The target is a CheW domain protein from Nitrosococcus.

Target sequence: MTKSQLSISNTTVKSCPHDDQASSKPQSGNLVPSILIPLQDQTLLLPRTAIAEVIPYRAPDPLQGAPQWLYGTLRWREQLLLLISFEALQRKPTPSLSKQTRIVVFNTVTSLSKRKFYALIIQGIPQLILARADNLSASPKPPNSPLLYCCAEINQCPVVIPNLGYLEETLQRCVTG

Starting minibinder sequence: MVYQLIKDAHKILSKKVQKVFSKIFPDYTKKNPKKTDKQIIGHLILKILYFIGYGPDYVLKNN

Modelled complex:
């Protein structure tokens, strides 16, 4: 029988169903390999290409005068990453650190900064999922939520698709201004 | 209904993304005339994910 496509995902932090059926359907936009990224009270949904690496939590070096959502810097692959909280960017409470706390390294998608990567604090192990038109549906999005492209469900599990452009713009303004 | 969904998606995207968005989302009414609103919304969300992961490079590959 077909083996599950849980490549490096060990366990799920959220009880979202996986879609392990590898379809032979055309690849031009019918299916997006994606990743569920657990936060404290939200799950982010992003294409897999947005993520460079998931690493264990390490305490960052704090930055003087940084806002609460910018924790500081981490050394990673001979460079420094800015570590941020998506919850705190949304003006939500910062999550408590726990043994489930991890860091996800993002590939920068804008050309606003010379930094090719940055990092988010997360709560658990990201999980692979295949996004398709038939397992996605829309959910209401709060008004004035520039960090969110949309709120949705995948396999009937609530997720948020973040606006990485707005996030990276906010980060760039913070570190240059 | 499809046209309204496209317009709503444009409102939530940055201006720099909006031109590429138009190239990613084909005319649903001509290619998928029997799809329900739920199927159309799912396809729109999937295209947003495509854009985030494959942006302008994906549009060029489909020419």

All structures and binding effects described here are computed predictions rather than laboratory measurements.

## Trial 1: I45R and N62S

With I45R and N62S, the binder likely ranks below the starting sequence, which remains the working design. Binder Ile45, in helix 3, rests against target Leu136, Ser137, Ala138 and Cys150, while binder Asn62 has no stable partner. The variant cannot be placed reliably on the target. A charged arginine on that largely nonpolar strand surface is the likelier cause, though the substitutions are not tested separately.

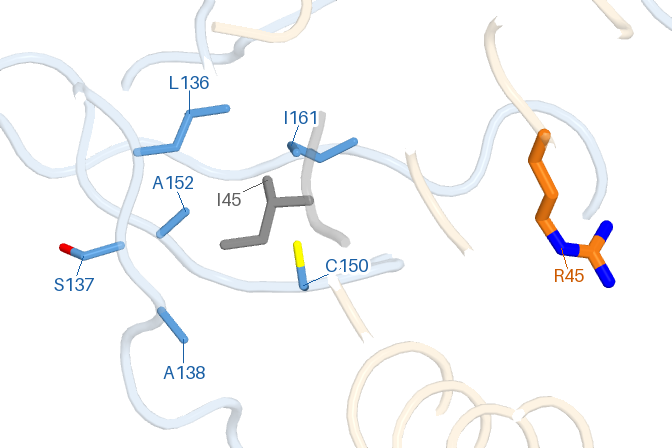
I45R is overlaid on the earlier pose, with the old side chain gray, the new one orange, and target residues including Leu136, Ala138 and Cys150 blue. Throughout, dashed lines are the polar contacts of just the one model drawn; the text follows the consensus of the predictions, so the two can differ.

## Trial 2: G53Y and Y58H

The predicted interaction between the target and the G53Y, Y58H variant is essentially unaffected. Binder Gly53 hydrogen-bonds through its backbone to target Thr49, whereas tyrosine leans on target Pro47. The pose shifts, and binder Ile45 reaches target Ala152, so new packing may offset the lost bond. Binder position 58 stays unengaged. Neither substitution is kept.

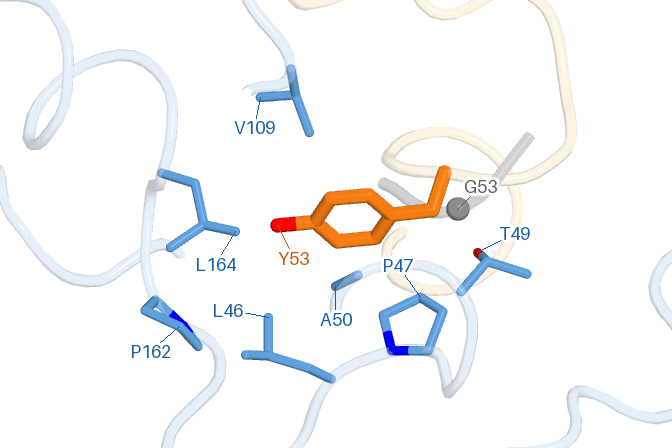
G53Y is shown with target residues including Pro47 and Thr49.

## Trial 3: I12S

The binder receives I12S, and predicted binding hardly changes. Ile12, in binder helix 1, touches target Tyr149, while the small, polar serine finds no lasting contact. This hydrophobic contact therefore seems to contribute little. The working design stays as it is.

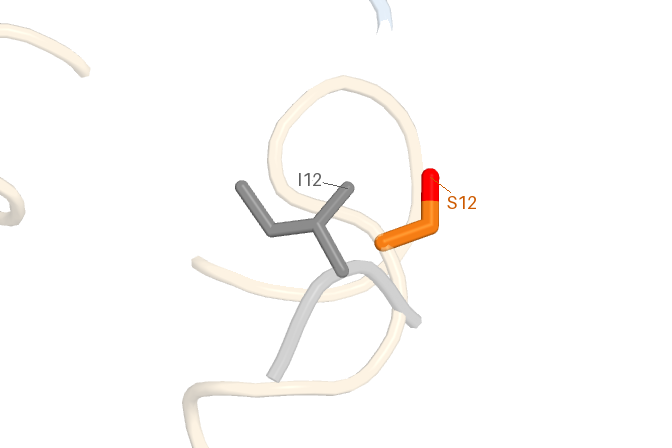
I12S is shown with the old binder overlaid on the new pose and no target residue close enough to draw.

## Trial 4: L46D and Y58S

For the L46D, Y58S variant, the interface is predicted to bind worse, and the pair is dropped. Binder Leu46, in helix 3, nestles among target Asn30, Val32, Ala131, Arg132 and Leu136, while binder Tyr58 has no regular partner. No dependable pose emerges for the variant. The cost of stripping water from aspartate's charge at position 46 is a plausible reason.

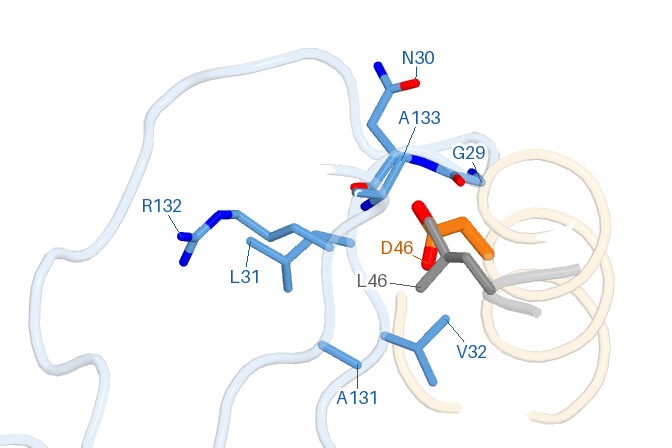
L46D is overlaid on the earlier pose beside target Asn30, Val32, Ala131 and Arg132.

## Trial 5: Y50Q and G53S

Versus the working design, the Y50Q, G53S variant is predicted to bind far better, and it takes over. In binder helix 3, Tyr50 lies against target Gly29 and Val32, while the slimmer glutamine touches only Val32. Binder Ser53 maintains a hydrogen bond to target Thr49 and adds packing against Pro47, although binder Tyr54 loses Thr49. Either removing a bulky ring or adding the serine contact could explain the gain.

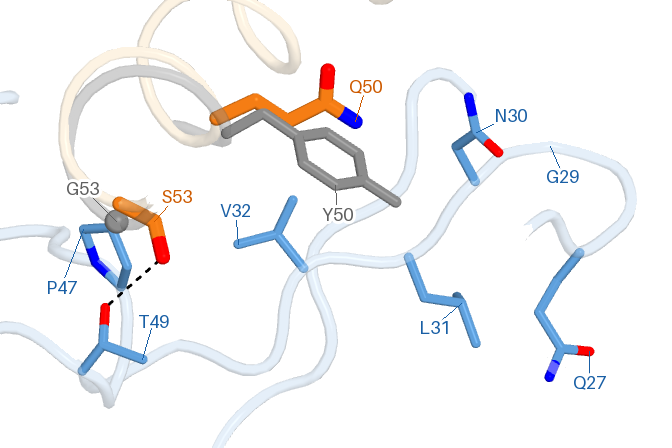
Y50Q and G53S are shown with target Gly29, Val32, Pro47 and Thr49.

## Trial 6: I12S and S53G

After I12S and S53G, predicted binding is better than that of the working design, and both are carried forward. Binder Ile12, now against target Pro143, Ser145 and Pro146, gives way to an unengaged serine. Binder Gly53 regains its backbone bond to target Thr49, and binder Tyr54 returns to that threonine, while binder Leu49 leaves target Val32.

This variant differs from that of trial 3 only by Y50Q, which points to glutamine as the main source of the gain in trial 5.

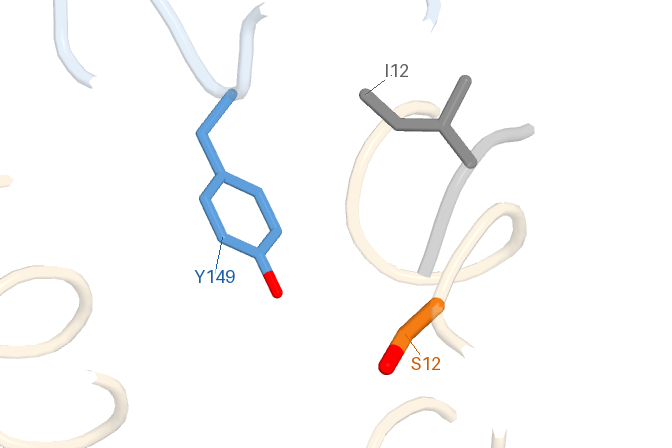
I12S is shown near target Tyr149, with the old binder overlaid on the new pose.

## Trial 7: K11W and Y54K

With K11W and Y54K, the binder likely ranks far below the working design, so neither is kept. Binder position 11 has no persistent contact as lysine or tryptophan. Binder Tyr54, in helix 3, lies against target Pro26 and Thr49, and lysine holds neither. Losing the ring's broad packing surface probably hurts, though an indirect effect of tryptophan remains possible.

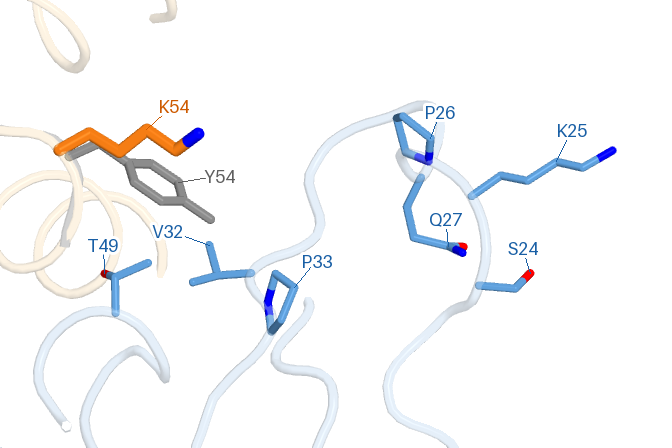
Y54K is shown with target residues including Pro26 and Thr49.

## Trial 8: M1L and Y58S

The modelled interaction between the target and the M1L, Y58S variant suffers, and the working design stands. Tyr58, in binder helix 4, by now rests on target Pro26 and hydrogen-bonds to the Gln27 backbone. Serine also has a hydroxyl but appears too short for either contact. Binder position 1 is unengaged before and after, making Y58S the likelier cause.

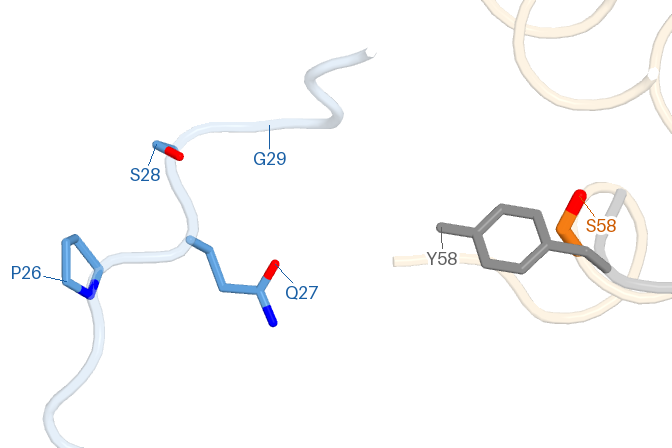
Y58S is shown with target Pro26, Gln27, Ser28 and Gly29.

## Trial 9: L46Q and I48Y

Two substitutions are made in binder helix 3, L46Q and I48Y, with no appreciable change in predicted binding. Binder Gln46 gives up target Ala131 and Leu136 but hydrogen-bonds to the Asn30 backbone. Binder Tyr48 retains target Tyr149 and adds Ile161. Elsewhere, binder His10 bonds to target Tyr149, while binder Ile41, Ile45 and Ile52 lose some packing. Gains and losses seem to cancel, and neither substitution is kept.

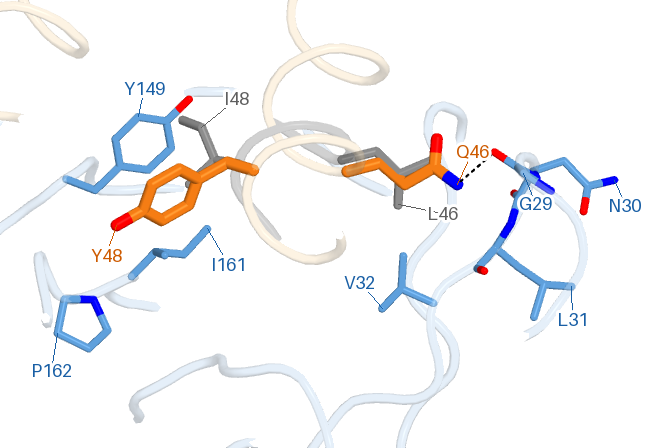
L46Q and I48Y are shown with target Asn30, Val32, Tyr149 and Ile161.

## Trial 10: L5F and L13M

For the L5F, L13M variant, the interface is predicted to bind far better, making this the working design. In binder helix 1, Leu5 touches target Cys150, and the larger phenylalanine covers Ala138 too. In the following loop, flexible Met13 reaches target Tyr149, which leucine does not. Binder Ser12 also gains a hydrogen bond to the target's Leu148 backbone. Wider nonpolar coverage probably helps, but neither substitution can be credited alone.

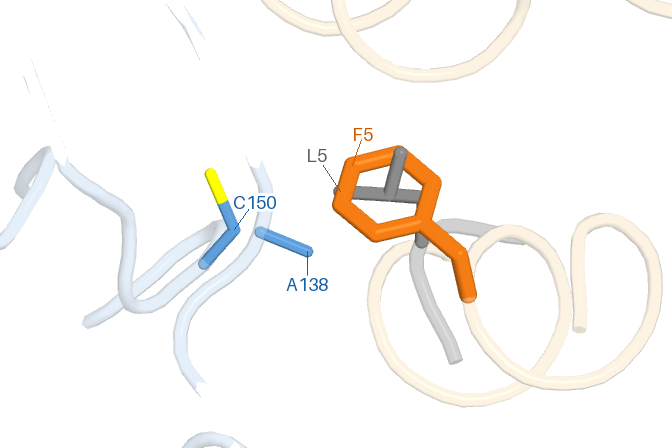
L5F is shown with target Ala138 and Cys150, the old binder overlaid on the new pose.

## Trial 11: F5Y and L49F

Versus the working design, the F5Y, L49F variant is expected to bind far worse and is set aside. Binder Tyr5 preserves the ring's packing and hydrogen-bonds to the target's Cys151 backbone. Binder Leu49 sits against target Leu45, Leu46 and Ile161, and phenylalanine additionally reaches Val32, Ser34, Pro47 and Ala131.

However, binder Ser12 loses target Pro146, and binder Ile52 loses target Leu46. The larger ring may wedge the surfaces apart, or the tyrosine hydroxyl may be costly to bury. Extra contacts need not mean a better fit.

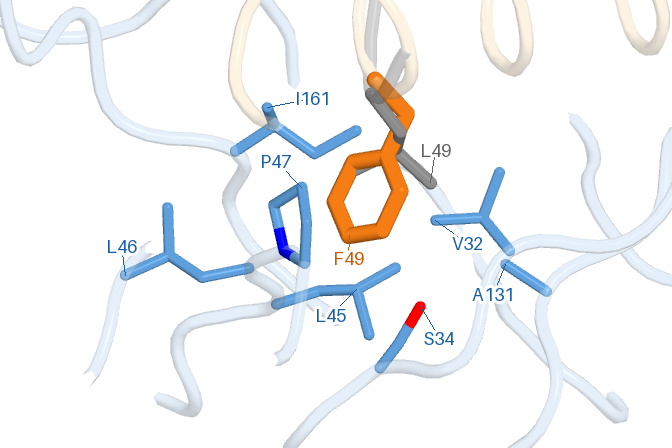
L49F is shown with target residues including Val32, Leu45, Leu46 and Ile161.

## Trial 12: A9T and F51Y

After A9T and F51Y, predicted binding is on par with that of the working design, which is retained. Binder Ala9 and Phe51 only graze target Tyr149. Their replacements do likewise, with threonine also brushing target Lys141 and Cys150. These positions appear peripheral enough to accept a hydroxyl without consequence.

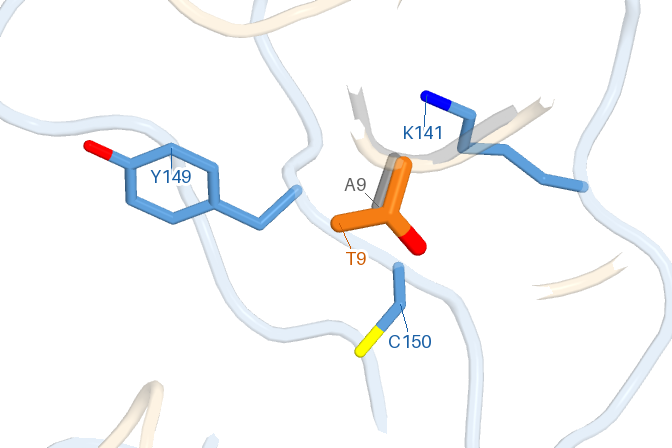
A9T is shown with target Lys141, Tyr149 and Cys150.

## Trial 13: D8L and S12Q

With D8L and S12Q, the binder likely ranks alongside the working design, and neither is adopted. Binder position 8 trades target Pro143 for Pro142. Binder Gln12 preserves serine's hydrogen bonds to target Leu148 and Asn163, adds one to the Ser145 backbone, and lies against Pro143, Leu148 and Tyr149 instead of Pro146. Binder Ile45 loses target Cys150, which may offset the added loop contacts.

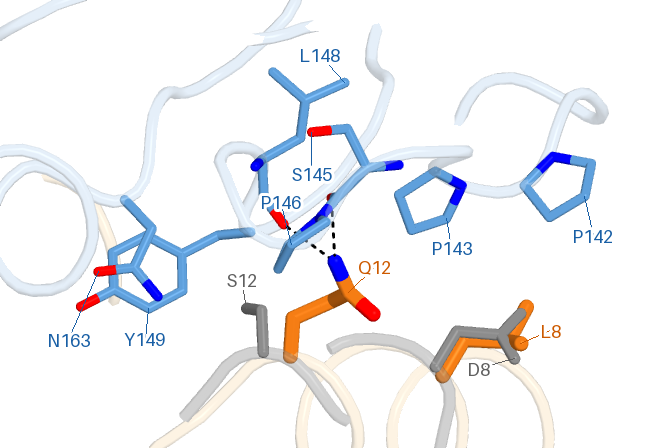
S12Q and D8L are shown with target Pro142, Pro143, Ser145, Leu148 and Asn163.

## Trial 14: V17E

The predicted interaction between the target and the V17E variant benefits, and this becomes the working design. Val17, in binder helix 2, scarcely reaches target Tyr149. The longer glutamate packs against it and forms a hydrogen bond, presumably because a carboxylate pairs well with the tyrosine hydroxyl. Binder Ile52 also gains target Leu164. Here the improvement belongs to a single substitution.

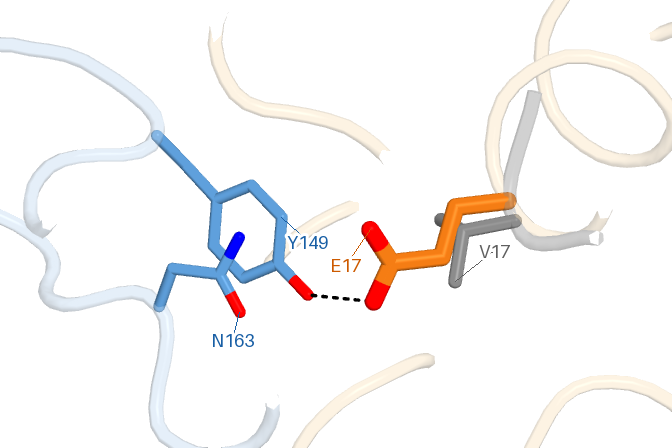
V17E is shown with target Tyr149 and Asn163.

## Trial 15: G42D and I48L

Binder helix 3 receives G42D and I48L, and the predicted outcome is a steep decline in binding. Binder Gly42 skims target Ala133 and Leu136, whereas aspartate presses against Ala133. Binder position 48 keeps target Tyr149. Farther away, binder Asp8 and Ser12 lose their hydrogen bonds to target Lys141, and the serine loses another to target Ser145. Added bulk and charge at 42, or altered branching at 48, may nudge the binder away from that loop. Both are discarded.

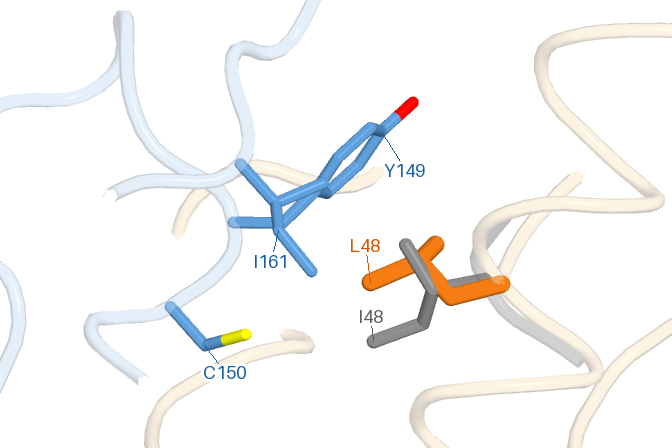
I48L is shown with target Tyr149, Cys150 and Ile161.

## Trial 16: S12F and I52F

For the S12F, I52F variant, computed binding is far worse, so the working design stands. Binder Ser12 hydrogen-bonds to target Lys141, Ser145, Leu148 and Asn163, while phenylalanine merely lies along the loop from Pro143 to Pro146. Binder Phe52 keeps target Pro47, Tyr149 and Leu164 but loses Leu46. Binder Asp8 and Ile45 also part from target Lys141 and Ala138, respectively. The lost polar network probably matters, and crowding at 52 may contribute.

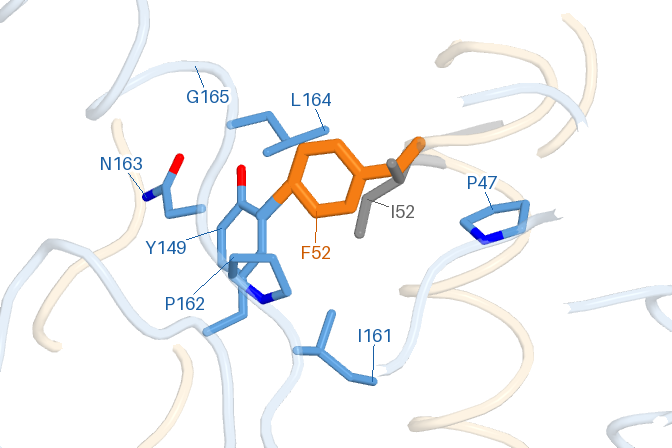
I52F is shown with target residues including Pro47, Tyr149 and Leu164.

## Trial 17: A9Y and Q50I

Versus the working design, the A9Y, Q50I variant is predicted to bind far worse and is not kept. Binder Tyr9 settles against target Tyr149, which alanine only grazes, and binder Ile50 touches target Val32 as glutamine does. Binder Ser12 gains target Tyr149 but loses Pro146 and its bond to Ser145, while binder Ile52 loses target Leu164. The new ring may displace its neighbours, though losing polarity at 50 could also hurt.

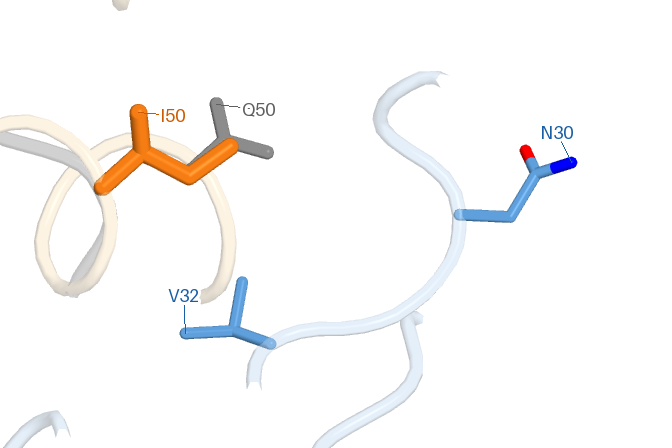
Q50I is shown with target Asn30 and Val32.

## The resulting design

The best design overall is that of trial 14. It carries L5F, I12S, L13M, V17E and Y50Q, has a confidently modelled interface, and is predicted to bind far better than the start.

Final sequence: MVYQFIKDAHKSMSKKEQKVFSKIFPDYTKKNPKKTDKQIIGHLILKILQFIGYGPDYVLKNN

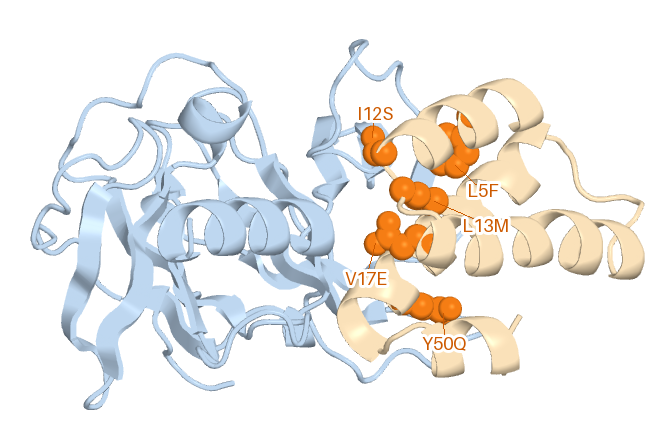
The whole final complex is shown with the target pale blue, the binder pale orange, and side chains that differ from the start as orange spheres.

The predictions favor an aliphatic face on binder helix 3, formed by Ile41, Ile45, Leu46, Ile48, Leu49 and Ile52, against the target's strands. Beside it they prefer glutamine to tyrosine at position 50, next to target Val32, while glycine at 53 suffices to bond with target Thr49.

Around this core, they favor binder Phe5 over target Ala138 and Cys150 together with binder Met13 on target Tyr149, and a glutamate at 17 to hydrogen-bond with that tyrosine. Binder position 12 suits a polar residue, serine or glutamine, able to bond with the target loop around Ser145 and Leu148. Binder Tyr54 and Tyr58 seem worth retaining, although neither is among the final interface's steady contacts.

What to avoid is less certain, since it is inferred from paired substitutions. The predictions disfavor variants with charge at binder positions 42, 45 or 46, or aromatic rings at 9, 12, 49 or 52. They tolerate neutral glutamine at 46 and tyrosine at 48, 51 or 53, so polarity and bulk must be judged position by position.